Client: The target is large ribosomal subunit protein uL6 from Mycobacterium tuberculosis. Which site does the minibinder cover?

Consultant: A mostly helical surface with neighboring strands and loops, where leucines lie among many arginines and lysines. Every structure and effect on binding here comes from computation, not measurement.

Client: The target sequence is: MSRIGKQPIPVPAGVDVTIEGQSISVKGPKGTLGLTVAEPIKVARNDDGAIVVTRPDDERRNRSLHGLSRTLVSNLVTGVTQGYTTKMEIFGVGYRVQLKGSNLEFALGYSHPVVIEAPEGITFAVQAPTKFTVSGIDKQKVGQIAANIRRLRRPDPYKGKGVRYEGEQIRRKVGKTGK

The starting binder, our first parent sequence, is: ESEEDKMDRKLGEIKERMKIFLAKENPTFDEHFDLLFDLIDLAAKFQWGEDTNLEELDDDDYDELLNNPAFLPILYVERLLEQAWKEKKKELAQ

This is the structural model for those sequences.
Amino acid sequence: MSRIGKQPIPVPAGVDVTIEGQSISVKGPKGTLGLTVAEPIKVARNDDGAIVVTRPDDERRNRSLHGLSRTLVSNLVTGVTQGYTTKMEIFGVGYRVQLKGSNLEFALGYSHPVVIEAPEGITFAVQAPTKFTVSGIDKQKVGQIAANIRRLRRPDPYKGKGVRYEGEQIRRKVGKTGK
Amino acid sequence: ESEEDKMDRKLGEIKERMKIFLAKENPTFDEHFDLLFDLIDLAAKFQWGEDTNLEELDDDDYDELLNNPAFLPILYVERLLEQAWKEKKKELAQ
């Protein structure tokens, strides 16, 4: 068991935390996020004002859920203070992206352009015809939108053409032995 | 079937189980917990392979898993399940 999983989550100045049962709401400079923490994991604030995430026992399912839950709560605090940005790239001759209002318009080799609308809380930016970003305070929502965009043209395993996360490497199929 | 197609198919299967679970008259905590565990399991095994032992994961492993943007959609489904379960429990209490 890692000691990090039991450590309280610091709450920086300018961040307000409200906990009601299994619901936690975090308000910071960049906005407000909430999360329903899965039973039987509990959240509370300690005497120092930090957020403590606990499990009822050390059974394996509860240890796994505890680790996930603590990280998700920590991500709320980071999201409302710093925000999250996913950087993305496009590879392939003639494949390009441009900003069309608040939306992204892609040329990816289809017979028509593909337009992706920015959902609430998500901001797109284009740095180059082959480089763009997806930003927001909600890490999971940013990740979902980025994944949807990558799906428009998944990287070709032979030539590498398509939409990728910046710095993406081909995922190895290797089991995590002993760990 | 590619590894990504396999992940998508398995995630789709969990999503269908989630719909069935939320439509039940008497859903149980164990059924809810099994869905949550299967989502965590799917993400971890996609990241590290089918032989991944969830009992041996520590906080650094969870941080690595949750910082990989390719796997965040699985965890977004987890958030939707938790919100829907909360609303379902309110309905059943009435």

What does mutating binder Gln47 to Asp do?

Consultant: Gln47, in helix 2, has no stable contact with the target. The design scores below the parent sequence, which stays. Its placement on the target is uncertain, so contacts cannot explain why.

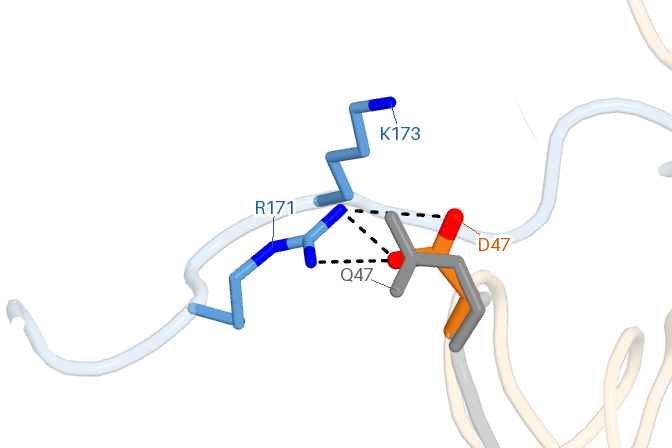
Gln47 to Asp near target Arg171 and Lys173, with the old side chain gray, the new one orange and target residues blue. These views use one predicted model apiece and draw its polar contacts as dashes; a bond that most other predictions lack is treated as absent in the text.

Client: What about Asp5 to Glu with Asp8 to Phe?

Consultant: Both helix 1 aspartates form salt bridges with target Arg154, and Asp8 also pairs with Arg151. The combination is predicted to bind worse and is dropped. No reliable bound arrangement emerges. Disturbed charge pairing is plausible, but neither mutation can be singled out.

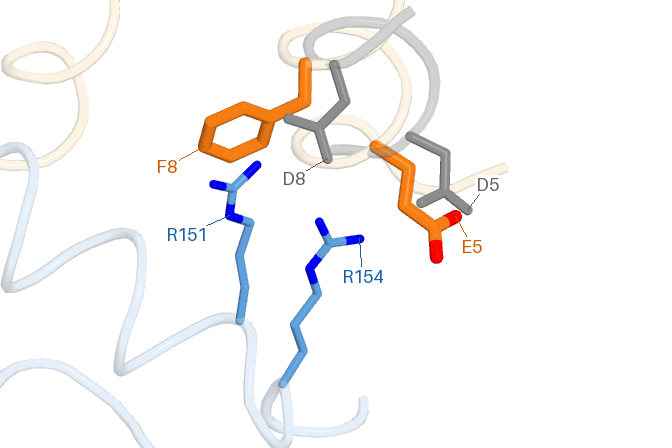
Asp5 to Glu and Asp8 to Phe beside target Arg151 and Arg154.

Client: And Phe33 to Asn?

Consultant: Phe33, in helix 2, rests against target Arg61 and Leu65. The modelled interaction gets much stronger, and this becomes the parent sequence. Asn33 only grazes Arg61, while binder Phe37 now meets target Leu65 and binder Leu66 reaches target Leu72. Removing a bulky ring may let the neighboring side chains settle against the target.

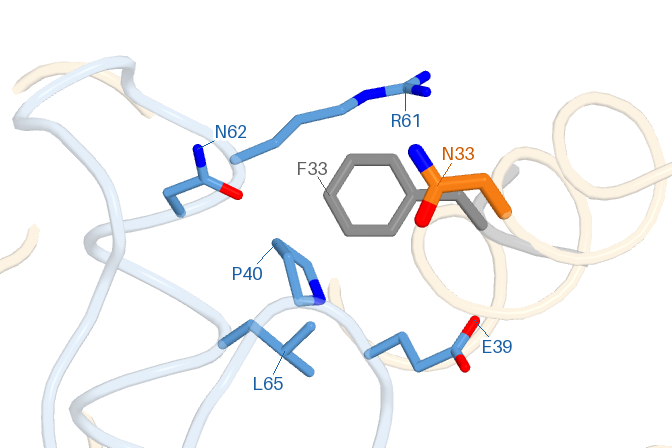
Phe33 to Asn among target Glu39, Arg61 and Leu65.

Client: How does Lys86 to Arg fare?

Consultant: From helix 4, Lys86 hydrogen-bonds to target Ser23 and touches Thr36. The design scores far below the parent sequence, so lysine stays. Arginine keeps those contacts and adds a hydrogen bond to Thr36, but distant salt bridges to target Arg154 and Arg63 disappear. Accommodating the larger group may cost more elsewhere than it gains locally.

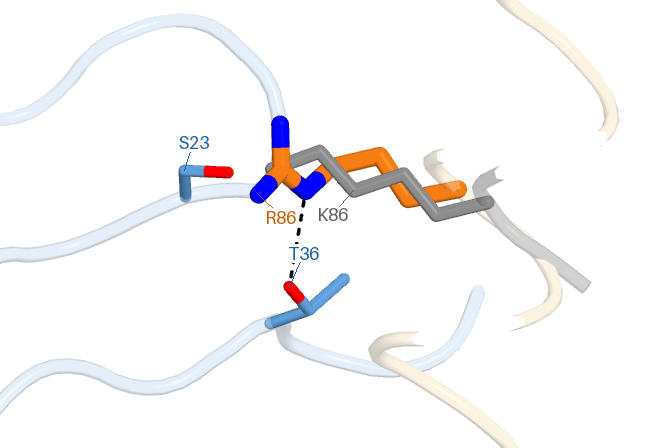
Lys86 to Arg beside target Ser23 and Thr36.

Client: What happens with Phe37 to Leu?

Consultant: This helix 2 ring lies against target Arg61 and Leu65. The design is predicted to bind far better and becomes the parent sequence. Leu37 still touches Arg61, and the binder shifts: its Asn33 hydrogen-bonds to the backbone of target Glu39, and its Leu36 reaches target Leu68. A smaller hydrophobic side chain probably lets the helix seat more comfortably.

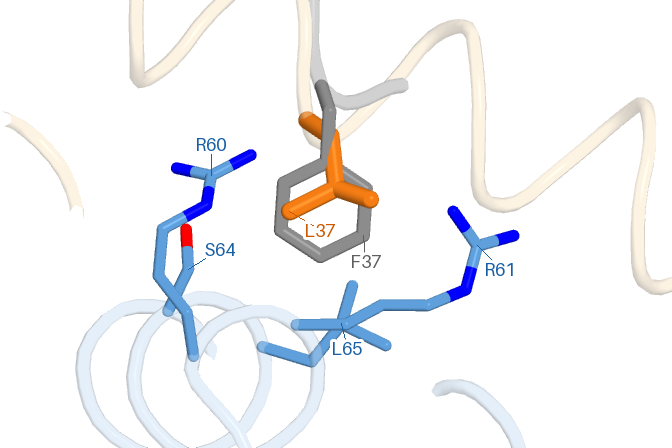
Phe37 to Leu among target Arg60, Arg61, Ser64 and Leu65.

Client: And Tyr62 to His?

Consultant: Tyr62, in helix 3, leans on target Arg63 and Ser64. The modelled interaction gets weaker, so tyrosine remains. Histidine retains both partners and hydrogen-bonds to Ser64, but binder Glu4 ends up near the like-charged target Glu168. That repulsion, or the smaller ring, may contribute.

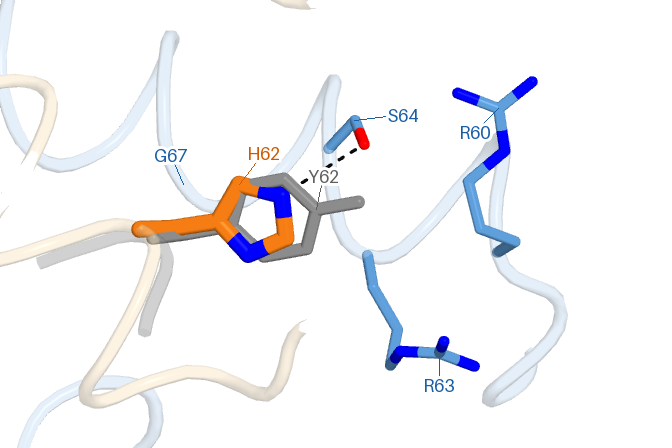
Tyr62 to His near target Arg60, Arg63, Ser64 and Gly67.

Client: What does Asp8 to Phe do alone?

Consultant: Asp8 now forms a salt bridge with target Arg151. The mutation is predicted to be neutral and is not kept. The ring lies against Arg151, so packing may compensate for the lost charge pair.

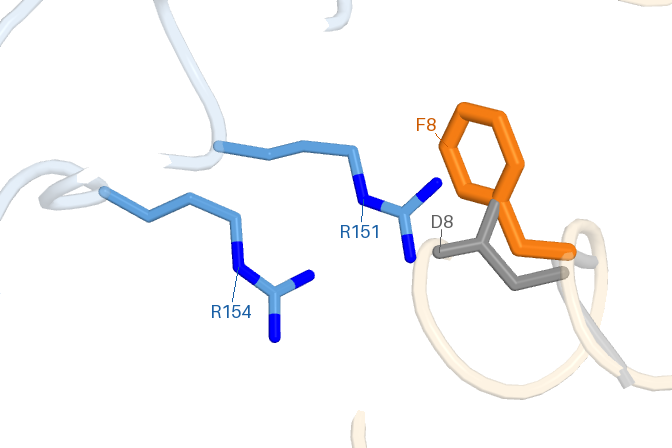
Asp8 to Phe beside target Arg151 and Arg154.

Client: How about Trp48 to Tyr?

Consultant: Trp48, in helix 2, rests against target Lys176. This is predicted to be strongly deleterious, and tryptophan stays. Tyrosine finds no lasting partner, and binder Asp41 loses its salt bridge to target Arg60. The larger indole may be needed to reach the target's tail.

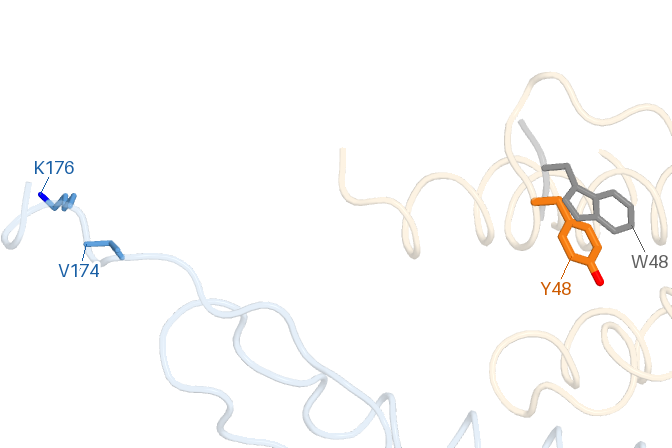
Trp48 to Tyr near target Val174 and Lys176.

Client: And Pro73 to Tyr with Arg79 to His?

Consultant: In helix 4, Pro73 brushes target Gln144 and Ala147, while Arg79 pairs with target Asp138 and touches Gln140. The design scores far below the parent sequence and is set aside. Tyr73 skims target Ala147 and Arg151, and His79 hydrogen-bonds to Gln140. The binder shifts and loses some helix 2 packing, a possible cause that either mutation could produce.

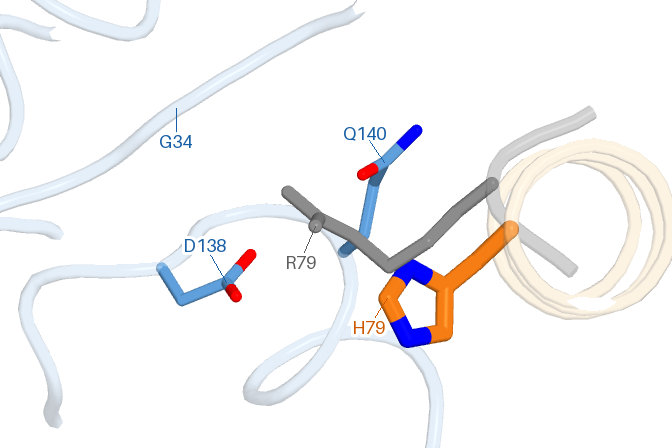
Arg79 to His near target Gly34, Asp138 and Gln140.

Client: What comes of Tyr76 to Arg?

Consultant: Tyr76, also in helix 4, lies across target Gln140, Lys141 and Gln144. The design is predicted to bind much worse, so tyrosine is retained. The complex cannot be modelled with confidence, though replacing a broad ring with a positive charge beside a lysine is plausibly unfavorable.

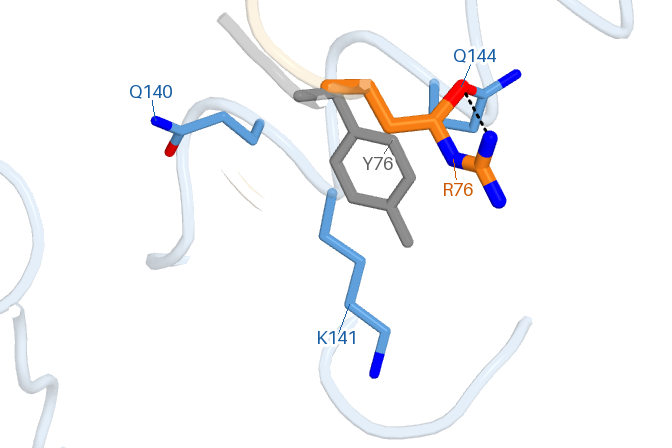
Tyr76 to Arg beside target Gln140, Lys141 and Gln144.

Client: What about Phe29 to Glu with Arg79 to Gln?

Consultant: Phe29, in helix 2, touches target Glu39, and Arg79 has its salt bridge to target Asp138. The design scores above the parent sequence and replaces it. Glu29 still touches Glu39, while Gln79 hydrogen-bonds to Asp138. A more negative binder may suit this basic target, but the local contacts show no clear cause, and neither mutation earns the credit alone.

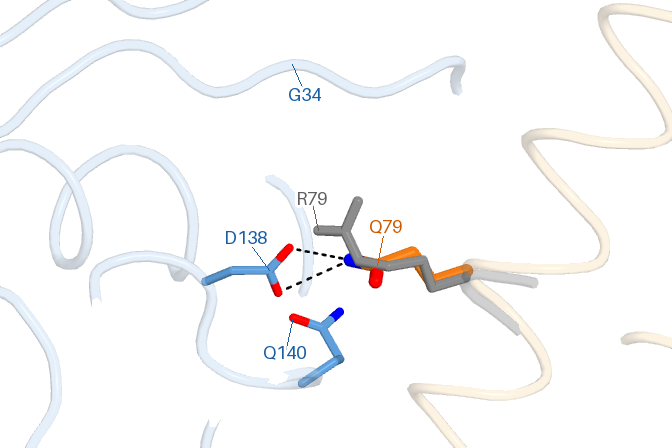
Arg79 to Gln near target Gly34, Asp138 and Gln140.

Client: And Leu54 to Tyr with Leu66 to Phe?

Consultant: Leu54, in a loop, meets target Arg60, and Leu66, in helix 3, covers target Gly67, Leu68 and Thr71. The modelled interaction is essentially unchanged, so both leucines stay. The rings keep the same partners, suggesting that extra bulk fits but adds little.

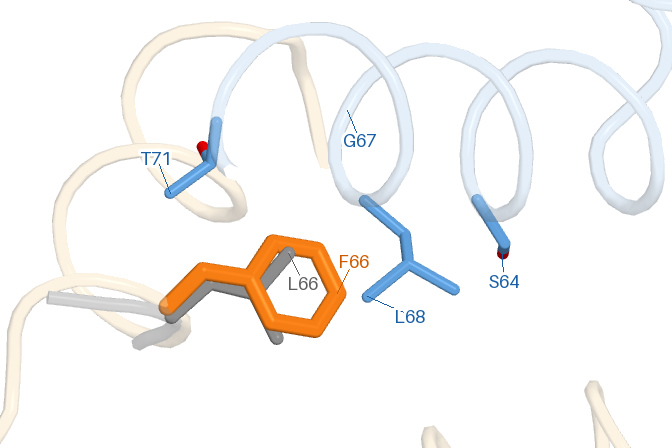
Leu66 to Phe among target Ser64, Gly67, Leu68 and Thr71.

Client: How do Glu29 to His and Leu36 to Met fare together?

Consultant: Glu29 touches target Glu39, while Leu36, further along helix 2, sits against target Leu65 and Leu68. The pair is predicted to be neutral and is not adopted. His29 hydrogen-bonds to the Glu39 backbone, but Met36 makes only glancing contacts, so a gain and a loss may cancel.

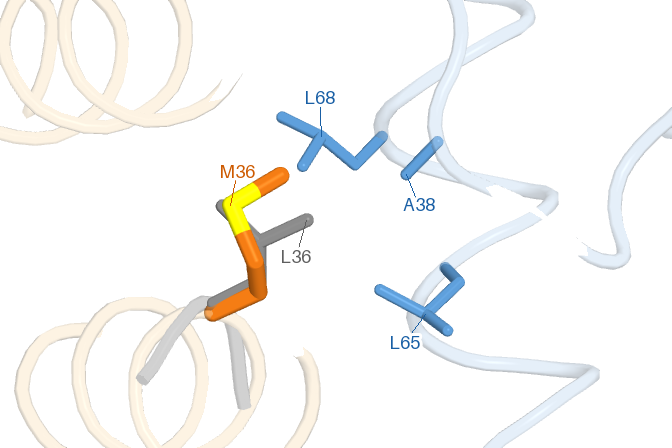
Leu36 to Met near target Ala38, Leu65 and Leu68.

Client: What does Leu37 to Val do?

Consultant: Leu37 currently contacts target Arg61 and Leu65. The design scores about level with the parent sequence, which stays. Valine keeps the Leu65 contact, consistent with a modest aliphatic side chain being enough here.

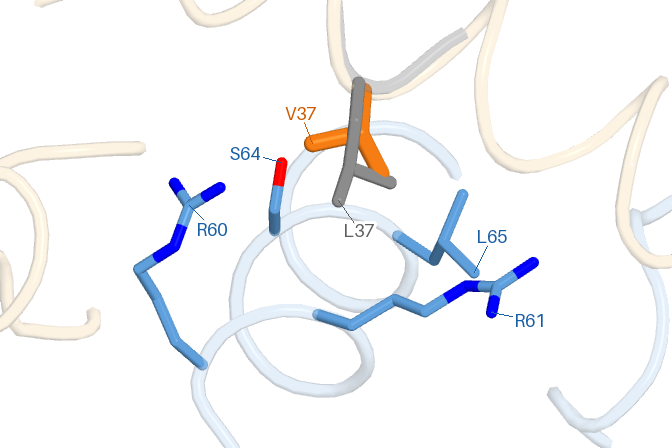
Leu37 to Val among target Arg60, Arg61, Ser64 and Leu65.

Client: And Thr52 to Tyr?

Consultant: This loop threonine lightly touches target Lys176. The modelled interaction gets much weaker, and the mutation is dropped. Tyrosine has no consistent partner, the binder moves, and its Ile40 leaves target Ser64 and Leu68. A large ring may reshape the loop and unsettle the central packing.

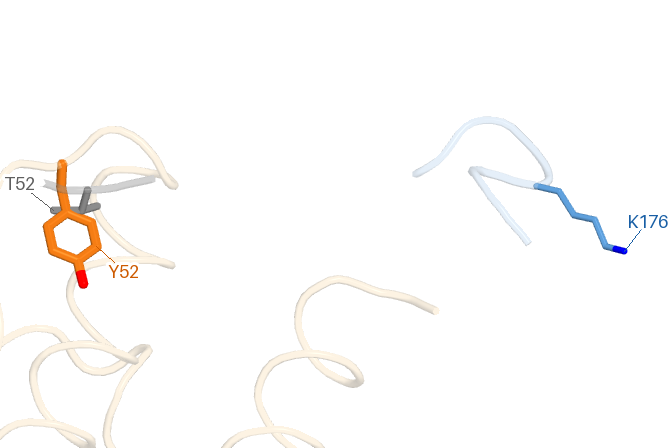
Thr52 to Tyr near target Lys176.

Client: What about Glu29 to Asn with Gln79 to Thr?

Consultant: Glu29 lies against target Glu39, and Gln79 hydrogen-bonds to target Asp138. The design is predicted to bind about equally well and is not carried forward. Asn29 bonds to the Glu39 backbone, while the shorter Thr79 just reaches target Gln140. One hydrogen bond may stand in for the other.

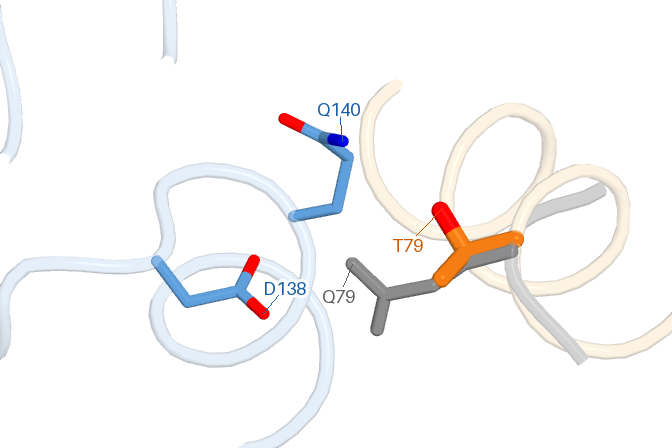
Gln79 to Thr beside target Asp138 and Gln140.

Client: How about Glu82 to Met?

Consultant: Glu82, in helix 4, touches target Leu35 and Thr36, hydrogen-bonding to the latter's backbone. The design scores slightly above the parent sequence and takes its place. Methionine nestles against target Leu35, Val37 and Leu72. This nonpolar patch probably suits a flexible hydrophobic chain a little better than a carboxylate, which is costly to remove from water.

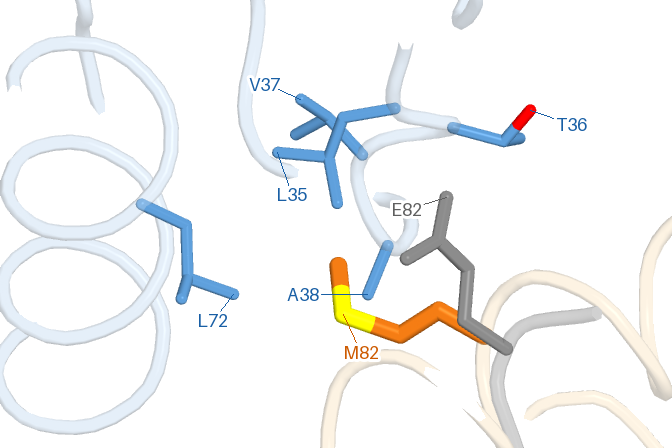
Glu82 to Met among target Leu35, Thr36, Val37 and Leu72.

Client: And Glu4 to Trp with Glu29 to Asn?

Consultant: Glu4, in helix 1, forms salt bridges with target Arg150 and Arg154, and Glu29 contacts target Glu39. The combination is predicted to be neutral, leaving the parent sequence in place. Trp4 instead lies on target Ile170, and Asn29 again bonds to the Glu39 backbone. These contacts may offset the lost salt bridges.

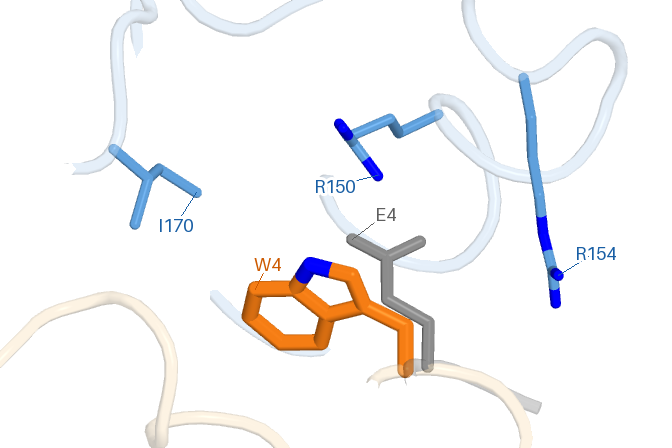
Glu4 to Trp near target Arg150, Arg154 and Ile170.

Client: What happens with Asp41 to Trp and Gln79 to Lys?

Consultant: Asp41, in helix 2, pairs with target Arg60, while Gln79 hydrogen-bonds to target Asp138 and Gln140. The modelled interaction hardly changes, and neither mutation is kept. Trp41 lies along Arg60 and hydrogen-bonds to target Ser64, while Lys79 forms a salt bridge with Asp138. The new contacts seem roughly equivalent to the old.

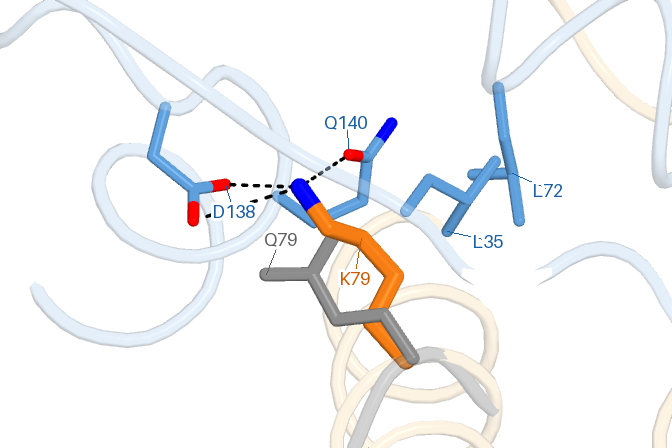
Gln79 to Lys among target Leu35, Leu72, Asp138 and Gln140.

Client: Which design is best overall?

Consultant: The one combining Phe29 to Glu, Phe33 to Asn, Phe37 to Leu, Arg79 to Gln and Glu82 to Met. It is predicted to bind far better than the start, with a confidently modelled interface.

Its sequence is: ESEEDKMDRKLGEIKERMKIFLAKENPTEDEHNDLLLDLIDLAAKFQWGEDTNLEELDDDDYDELLNNPAFLPILYVEQLLMQAWKEKKKELAQ

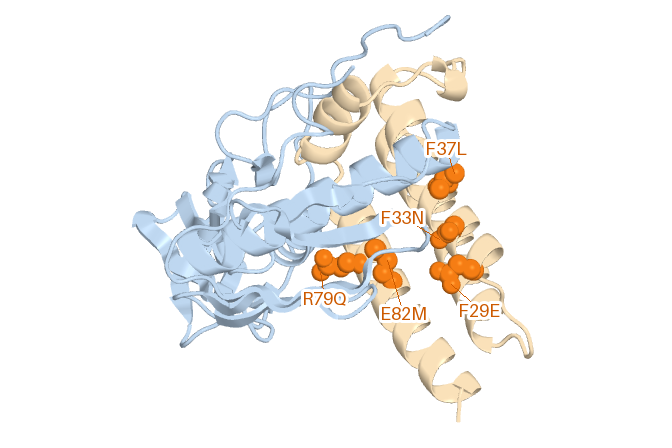
The final complex, with the target pale blue, the binder pale orange and side chains that differ from the start as orange spheres.

Client: So what does this target want from a binder?

Consultant: The predictions favor a helix 2 that meets target Arg61, Leu65 and Leu68 with modest side chains: Asn at binder position 33 and Leu or Val at 37, alongside Leu36 and Ile40. They favor large aromatics elsewhere, with Trp48 on the target's tail, Tyr62 by target Ser64 and Tyr76 across target Gln140 and Gln144. Hydrophobic Met82 adds a slight predicted benefit.

Acidic binder residues pair with the surrounding arginines and lysines, although packing can apparently replace some of those salt bridges. Positions 29 and 79 accept several polar side chains, judging only from paired mutations.

The changes to avoid are Phe at 33 or 37, Asp at 47, smaller rings at 48 or 62, Tyr at 52, and Arg at 76 or 86. The predictions also disfavor Tyr73 combined with His79, and Glu5 combined with Phe8.